The target is a CMP/dCMP-type deaminase domain-containing protein from an unclassified member of the Parcubacteria group. Its binding site combines a leucine-rich helix face with a strand and loop near the C-terminus.

The target sequence is: MNKNRTARDFVIDIASRSPCRIRVAAVLSDNHGIFSWGWNHPAPDGSGVHAEEHAISRANRRRLKGSRLTVFGARRKNEAPVTARPCKDFCLLLALKYGIAVIEYGTKSGTWIVEKLGYVRAR

The starting binder is a nanobody with this sequence: QVQLVESGGGPVEAGGSLRLSCAASGRTSSIVLMAWFRQAPGKEREFLSVLKWSDGTTSIADSVKGRFTMSRDPAKITVYLQMNGLKPEDTAVYYCAALRPLPTGSPLEREYKVDWGQGTQVTVSS

Co-folded model of the target and the binder:
Amino acid sequence: MNKNRTARDFVIDIASRSPCRIRVAAVLSDNHGIFSWGWNHPAPDGSGVHAEEHAISRANRRRLKGSRLTVFGARRKNEAPVTARPCKDFCLLLALKYGIAVIEYGTKSGTWIVEKLGYVRAR
Amino acid sequence: QVQLVESGGGPVEAGGSLRLSCAASGRTSSIVLMAWFRQAPGKEREFLSVLKWSDGTTSIADSVKGRFTMSRDPAKITVYLQMNGLKPEDTAVYYCAALRPLPTGSPLEREYKVDWGQGTQVTVSS
């Protein structure tokens, strides 16, 4: 059984679970593998839930520090990739809050942008 | 190359209030986020709040929601933590952090640095 499925492959697969016009999914991983995932959706009260928030809310909080957050988006209409640009401030805010070390997201051209946070002298 | 100086800590009685300040100096024009953390003896550093520099919006940890408020003075590159209804369990060293982008040579890779202050002690007596 091969278990070399990457967070990038997994996040693309799960984006189809989103009911939104722009489907967004997020995956959390570390050196031991993928440990949480989520997708954007409306909450029962009608408010929107970001894919990143959904993935974090389901995560083992002890694994978030030093983790990698992988985000992918596509249009529901034709499944065309979009630049899944998490609002720069939103994802950076979440990364700082939870100690996430790396954020990466897919682009409409099929490339990935990687954002690394350096928590130097973090004592 | 950002220096952060926290101030405003000290002893306070339970139920009291303190206002912490964190002044940033150096290469401050690129700061995108500023945040407050605390660390009690023997515990891991705990996130308290973060402020987005561009518009001043904040997010605050559930554990202190309703008691602590973060704000800024954009003219001084300074953030504040207003702490009300203080409890003995709030006793900790309080740290300020700033996040800024680093120059890169690649449009596909972006790096950010988190700078920390030295901390200010808050001690809440019962």

All structures and outcomes described here are computed predictions, not laboratory measurements. Numbering runs sequentially along each chain, without an antibody scheme. Target residues are always identified as such, and all others belong to the nanobody.

At the start, Leu33, Phe37, Phe47, Val50 and Ser59 cover the target helix at Leu92, Leu93, Leu96 and Lys97, while Lys52 forms a salt bridge with target Asp89. CDR3, the third binding loop, runs alongside the target strand and makes backbone hydrogen bonds with its Val114, Lys116 and Gly118. Each trial mutates the running best, initially this design, and is compared with it.

The first trial puts phenylalanine in place of Leu99, arginine in place of Leu108 and aspartate in place of Glu111, all in CDR3. Leu99 rests against target Leu117, Leu108 pairs its backbone with target Val114, and Glu111 grazes target Lys116. The variant is a far poorer predicted binder. It has no reliable modelled placement, so no contacts reveal which mutation is responsible.

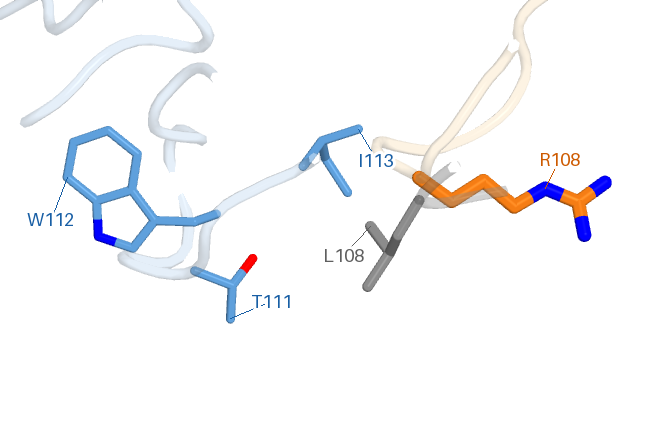
Arginine (orange) in place of Leu108 (gray), with target Thr111, Trp112 and Ile113 in blue. Here and below, any dashes link polar atoms that lie close in one sampled model; the description keeps to bonds found in a majority of the models.

Trial 2 tests isoleucine in place of Pro107, glutamine in place of Tyr112 and glutamate in place of Asp115. Pro107 brushes target Ile113, and Asp115 has no lasting contact. Tyr112 lies against target Leu92, Glu115 and Leu117, with backbone hydrogen bonds to target Lys116 and Gly118. These mutations are expected to hurt badly, and the binding geometry becomes uncertain. Losing a ring that spans helix and strand is a plausible cause, though it is not isolated.

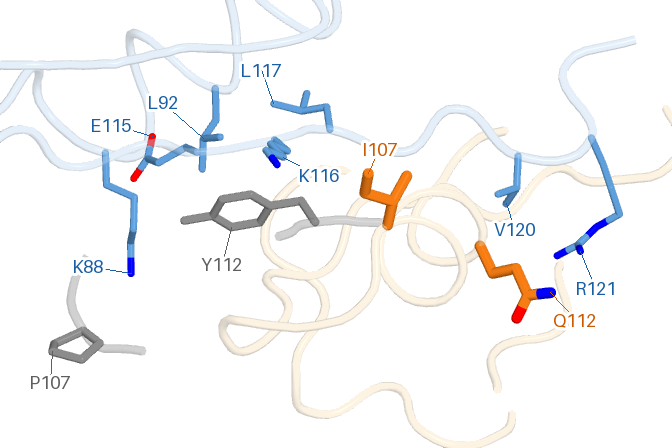
Glutamine in place of Tyr112 and isoleucine in place of Pro107, overlaid on the earlier pose, with target residues including Leu92, Glu115 and Leu117.

Trial 3 places arginine in place of Ser59, a CDR2 residue touching target Leu93. The mutation is predicted to be harmless but no real help, and it is not kept. Arginine retains that contact, reaches target Phe90 and forms a salt bridge with target Glu53. The cost of ordering and desolvating a long charged side chain may cancel these gains.

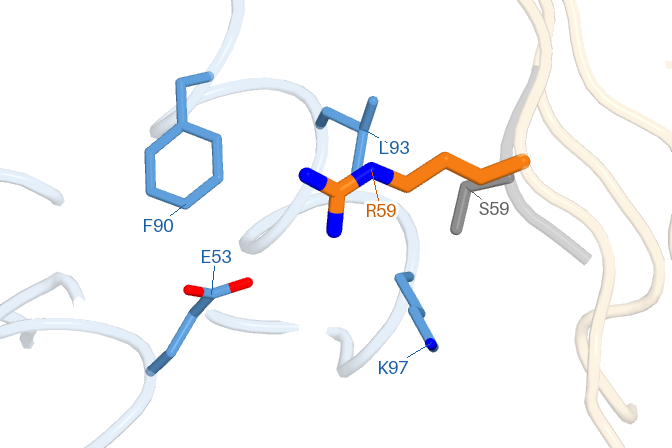
Arginine in place of Ser59, with target Glu53, Phe90, Leu93 and Lys97.

Trial 4 combines histidine in place of Ser54, phenylalanine in place of Leu99 and glutamine in place of Arg110. Ser54, in CDR2, has no stable partner, while Leu99 meets target Leu117. Arg110 lies along target Ile113, forms a salt bridge with target Glu115, hydrogen bonds to target Tyr105, and pairs its backbone with target Val114 and Lys116. The set is predicted to be very harmful, and no dependable complex emerges. Glutamine cannot supply the salt bridge, but Phe99, shared with the first trial, is also suspect.

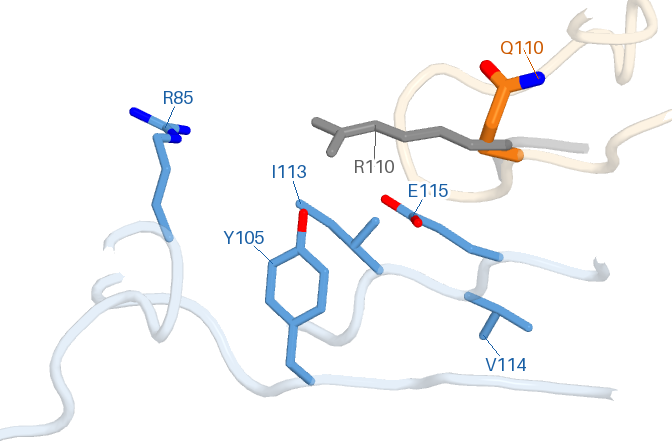
Glutamine in place of Arg110, with target residues including Tyr105, Ile113 and Glu115.

Trial 5 uses isoleucine in place of Leu108 and leucine in place of Tyr112. Both original residues pair with the target strand, and the tyrosine also reaches target Leu92. The result is a much poorer predicted binder with no settled position on the target. Hydrophobicity alone may be insufficient at 112, or isoleucine, which branches near the backbone, may fit badly at 108.

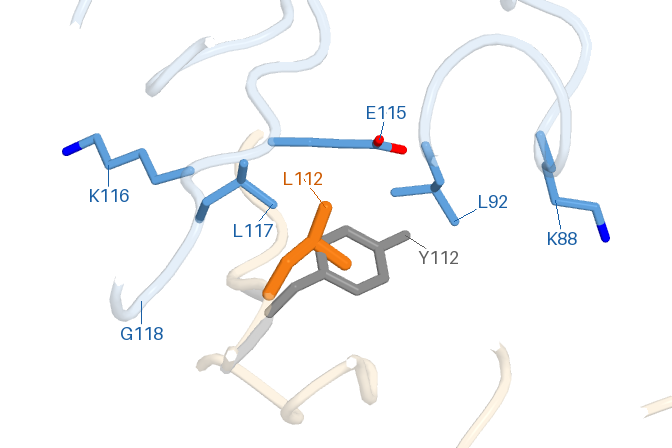
Leucine in place of Tyr112, with target residues including Leu92, Glu115 and Leu117.

Trial 6 introduces glycine in place of Ser29, tyrosine in place of Leu108 and serine in place of Lys113. Ser29, in CDR1, makes no persistent contact, Leu108 bonds to the backbone of target Val114, and Lys113 skims target Gly118 and Val120. This is a better predicted binder, and it becomes the running best. Tyr108 keeps the backbone bond and adds packing against target Thr111, while binder Val114 gains a backbone hydrogen bond with target Val120. Contacts at 29 and 113 are unchanged. Both the ring's broader surface and the longer strand pairing could contribute, so no single mutation earns the credit.

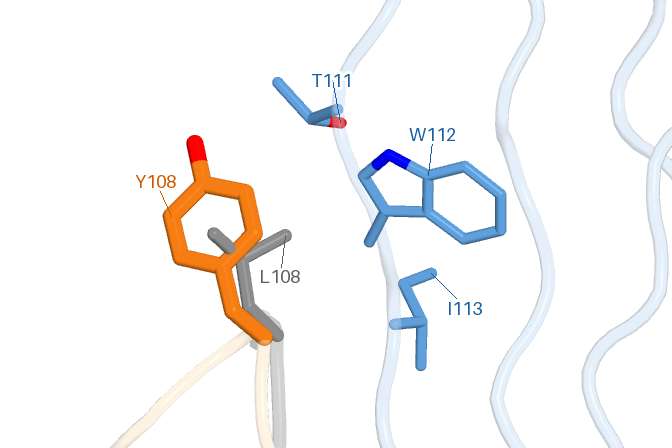
Tyrosine in place of Leu108, with target Thr111, Trp112 and Ile113.

Trial 7 puts glutamate in place of Ala35, histidine in place of Tyr108 and tyrosine in place of Asp115. Ala35, in CDR1, sits against target Leu96, Tyr108 engages target Thr111 and Val114, and Asp115 now just reaches target Val120. Together they are expected to hurt greatly, leaving no trustworthy arrangement to inspect. A charge beside the target leucine is one likely problem, although the other mutations may matter too.

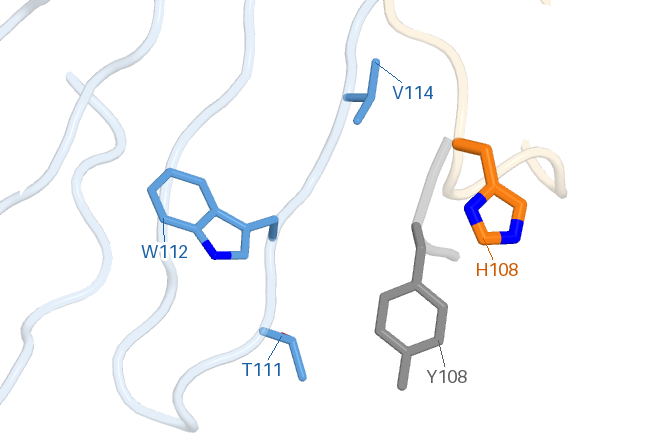
Histidine in place of Tyr108, overlaid on the earlier pose, with target Thr111, Trp112 and Val114.

Trial 8 brings methionine in place of Pro107, aspartate in place of Tyr112 and threonine in place of binder Val114. Pro107 lightly touches target Ile113. Tyr112 spans helix and strand, now also hydrogen bonding to target Glu115. The valine nestles against target Leu96 and Tyr119 and pairs with target Gly118 and Val120. The combination is predicted to be severely harmful, and the nanobody cannot be placed with confidence. Polar groups at 112 and 114 probably suit this largely nonpolar surface poorly.

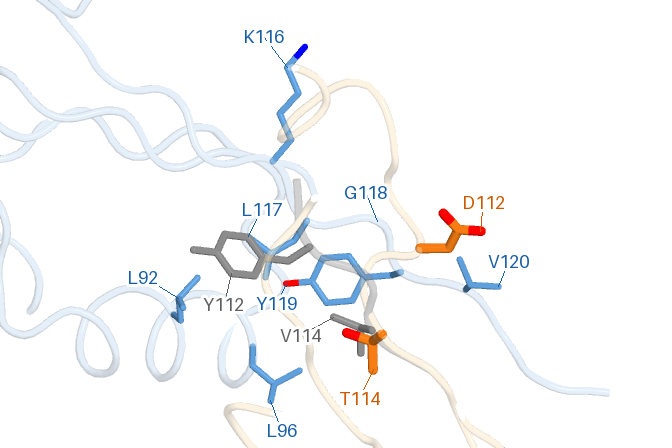
Aspartate in place of Tyr112 and threonine in place of binder Val114, overlaid on the earlier pose, with target residues including Leu92, Leu96, Leu117 and Tyr119.

Trial 9 pairs leucine in place of Pro107, at the fringe of target Ile113, with threonine in place of Tyr112, which meets target Leu92, Glu115 and Leu117. A far poorer predicted binder results, with its orientation unresolved. Threonine favors strands but lacks the ring's reach, which may explain the loss. Removing proline could also loosen the loop.

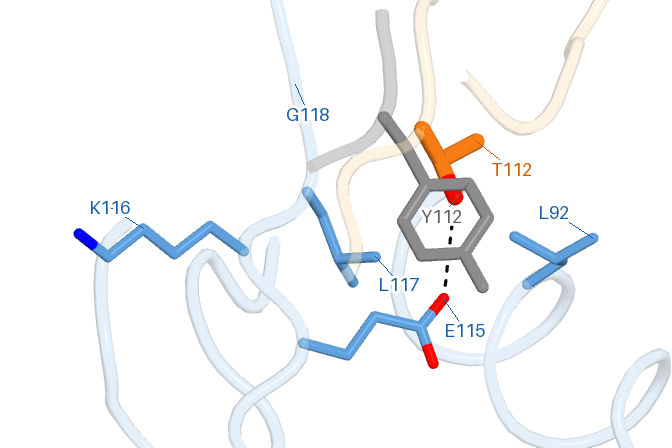
Threonine in place of Tyr112, with target Leu92 and Glu115 through Gly118.

Trial 10 tests isoleucine in place of Leu99, which contacts target Leu117, and leucine in place of Glu109, which grazes target Val114 and Lys116. The pair is expected to hurt. Leu109 packs against both its neighbors, but Ile99 trades target Leu117 for target Leu96. Leu33 leaves target Leu93 and Leu96 for target Phe90, and Tyr112 loses its hydrogen bond to target Glu115. The new contacts apparently fail to repay the disturbance at the center of the interface.

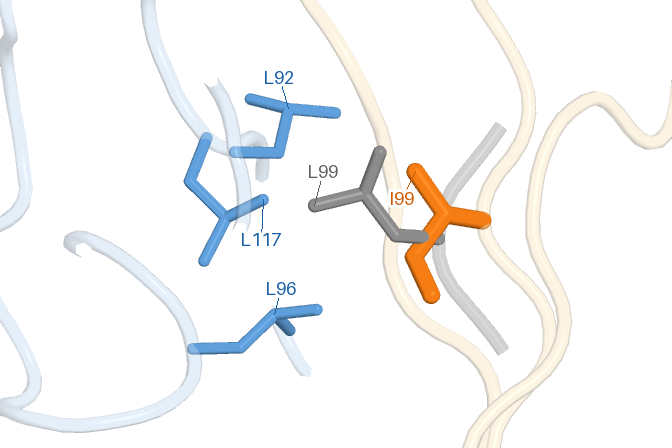
Isoleucine in place of Leu99, with target Leu92, Leu96 and Leu117.

Trial 11 has tyrosine in place of Glu111, a CDR3 residue in only glancing contact with target Lys116. The mutation is predicted to be helpful and joins the running best. Tyr111 packs against that lysine. Lysine has a long hydrocarbon stem beneath its charged tip, and a ring lying against it may gain more than a loosely placed opposite charge does.

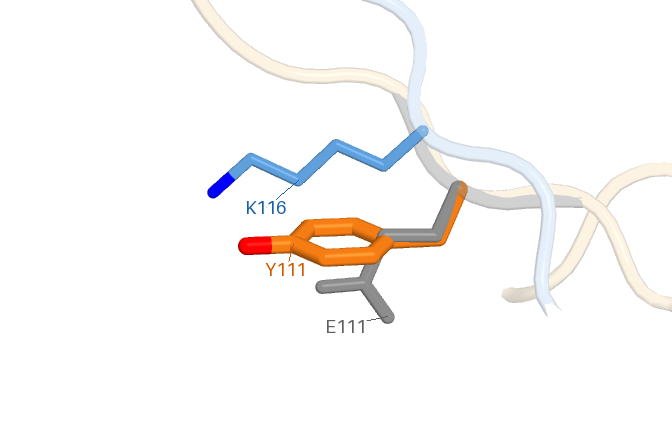
Tyrosine in place of Glu111, with target Lys116.

Trial 12 tries glutamate in place of Ala35 on its own, where alanine touches target Leu96. This is a far poorer predicted binder, with no credible docked structure. The likely reason is that a larger, charged group cannot be buried in a tight nonpolar space. This mutation alone could account for trial 7, which therefore says little about His108 or Tyr115.

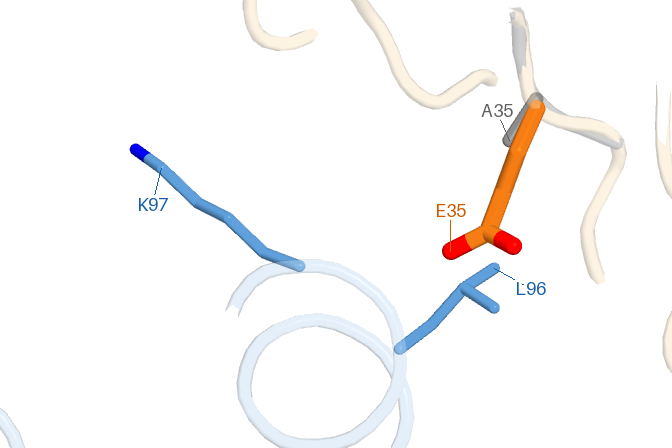
Glutamate in place of Ala35, overlaid on the earlier pose, with target Leu96 and Lys97.

Trial 13 combines tryptophan in place of Leu33, leucine in place of Val50 and valine in place of Tyr112. Leu33 covers target Leu92, Leu93 and Leu96, Val50 meets target Leu93, and Tyr112 links helix and strand. The set is predicted to be harmful. The nanobody shifts, bringing Trp33 against target Lys88, Asp89 and Leu92, and Leu50 against target Leu92. Val112 pairs farther along, with target Gly118 and Val120, and Tyr108 loses its backbone bond to target Val114. Extra bulk at the helix and less at 112 seem to displace the strand pairing, a cost that a new salt bridge from Asp62 to target Lys97 does not offset.

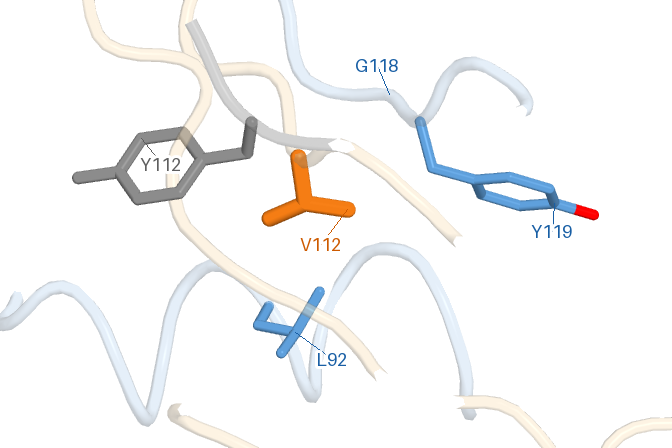
Valine in place of Tyr112, with the old binder overlaid on the new pose beside target Leu92, Gly118 and Tyr119.

Trial 14 puts phenylalanine in place of Val50, beside target Leu93, and asparagine in place of Asp115, which brushes target Val120. These mutations are expected to hurt. Phe50 still meets target Leu93 and Asn115 remains peripheral, but Leu33 loses target Leu93 and Leu96, and Ala35 also parts from the latter. The large ring may prop the helix away from its other partners.

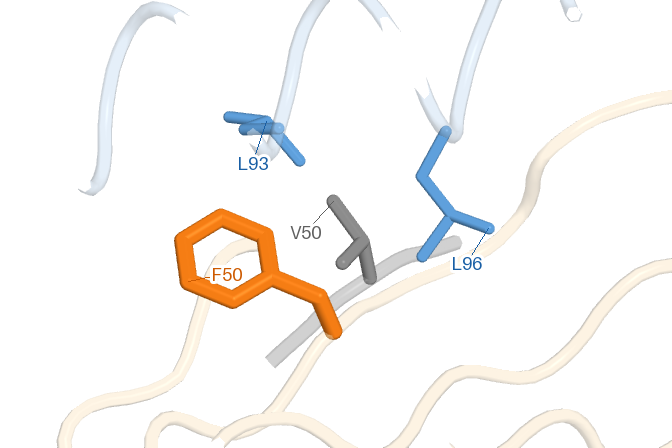
Phenylalanine in place of Val50, with target Leu93 and Leu96.

Trial 15 tests tryptophan in place of Tyr112, which lies against target Leu92, Glu115 and Leu117. The variant is an about equally good predicted binder, and tyrosine stays. Tryptophan preserves the packing, the hydrogen bond to target Glu115 and the backbone pairing. This suggests that the position suits a large aromatic hydrogen bond donor, consistent with the poorer predictions for every nonaromatic replacement, although those all came with other mutations.

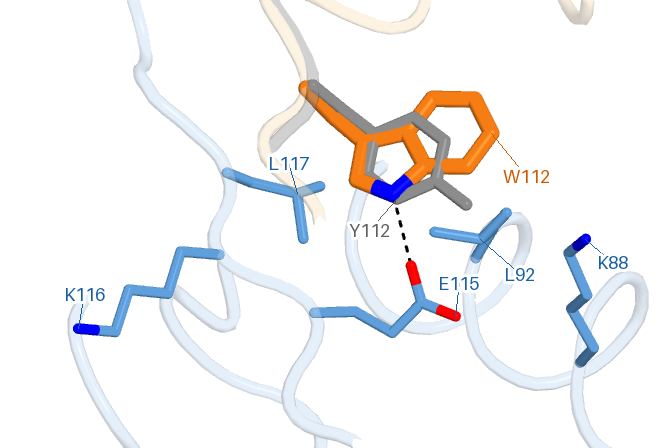
Tryptophan in place of Tyr112, with target residues including Leu92, Glu115 and Leu117.

Trial 16 introduces serine in place of Val32, aspartate in place of Ser113 and tyrosine in place of Asp115. The old contacts are all faint: Val32 with target Asp89, Ser113 with target Gly118 and Val120, and Asp115 with target Val120. The outcome is a poorer predicted binder. Asp113 and Tyr115 both press against target Val120, but Ser32 has no steady partner, and Leu33, Ala35 and Lys52 lose packing with target Leu93, Leu96 and Asp89, respectively. Gains on the loop appear to be worth less than these losses on the helix.

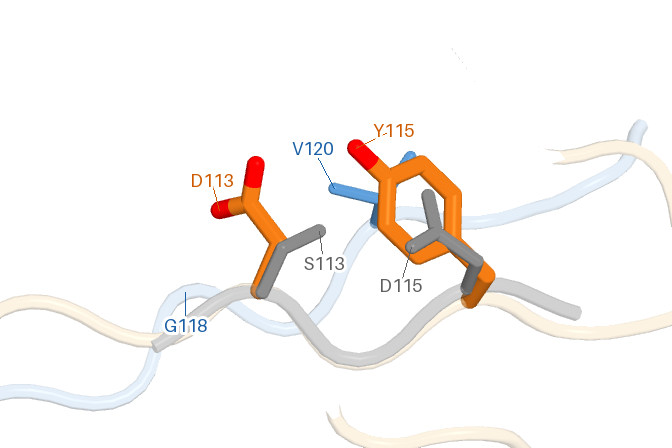
Aspartate in place of Ser113 and tyrosine in place of Asp115, with target Gly118 and Val120.

Trial 17 uses tryptophan in place of Glu109, which skims target Val114 and Lys116, and glutamate in place of Tyr111, which rests on that lysine. The pair is predicted to be harmful. Trp109 packs against both target residues, but Glu111 hardly reaches the lysine, and Ala35 loses target Leu96. Undoing trial 11 probably contributes, leaving the tryptophan's own effect unclear.

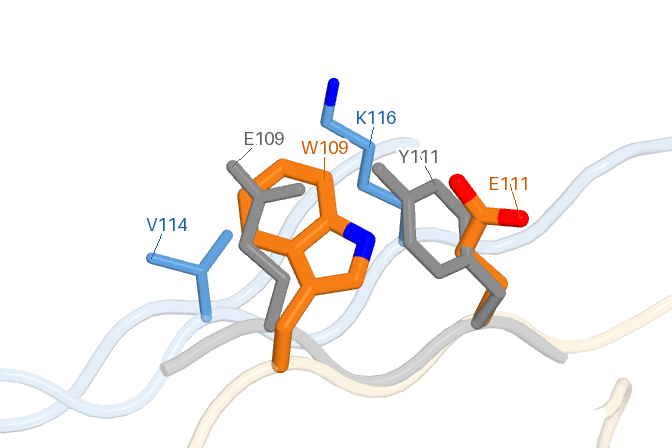
Tryptophan in place of Glu109 and glutamate in place of Tyr111, with target Val114 and Lys116.

Trial 18 puts arginine in place of Pro101, a CDR3 residue without a regular target partner, and valine in place of Glu109, at the edge of target Val114 and Lys116. The mutations are expected to help, and both are kept. Val109 packs against target Lys116, and its preference for strand conformations may steady the loop. Arg101 makes no lasting contact, though an indirect effect is possible. Leucine and tryptophan also added packing at 109 in poorer variants, so the accompanying mutations may decide the difference.

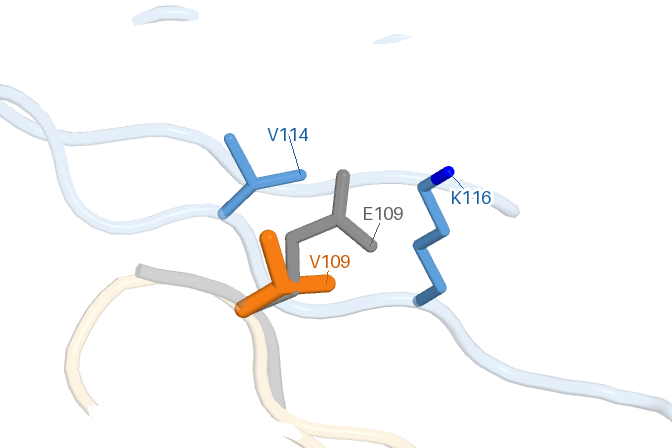
Valine in place of Glu109, with target Val114 and Lys116.

That design is the overall best, carrying Gly29, Arg101, Tyr108, Val109, Tyr111 and Ser113. It is a far better predicted binder than the start, with a confidently modelled interface.

Its sequence is: QVQLVESGGGPVEAGGSLRLSCAASGRTGSIVLMAWFRQAPGKEREFLSVLKWSDGTTSIADSVKGRFTMSRDPAKITVYLQMNGLKPEDTAVYYCAALRRLPTGSPYVRYYSVDWGQGTQVTVSS

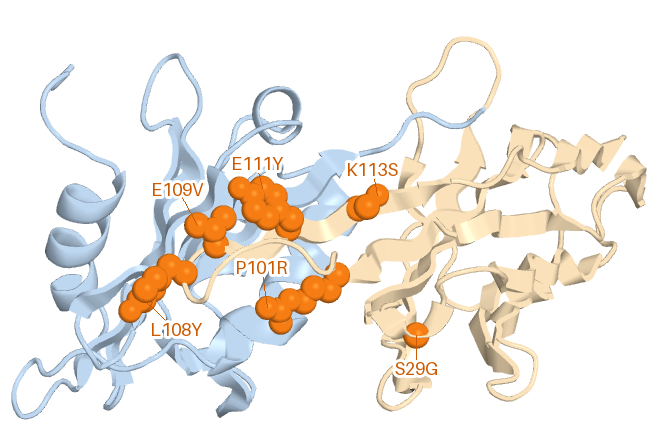
The whole final complex, with the target pale blue, the binder pale orange and side chains that differ from the start as orange spheres.

The predictions favor a binder whose CDR3 pairs with the target backbone from its Val114 to its Val120, through positions 108, 110, 112 and 114. The favored design has arginine at 110 facing target Tyr105 and Glu115, a large aromatic at 112 bridging strand and helix, and nonpolar leucine at 99 and valine at 114. Tyrosine at 111, against target Lys116, is the one improvement shown in isolation. Tyrosine at 108 and valine at 109 belong to helpful combinations. Farther along, framework Trp116 meets the target loop.

On the helix, the predictions favor modest hydrophobic side chains at 33 and 50 and a small one at 35, supported by Phe37, Phe47 and the salt bridge from Lys52. They argue most directly against glutamate at 35, and more tentatively against nonaromatic residues at 112, replacing Leu99 or Arg110, and added bulk at 33 or 50. New peripheral contacts are not expected to help when they come at the expense of packing on the target's leucines.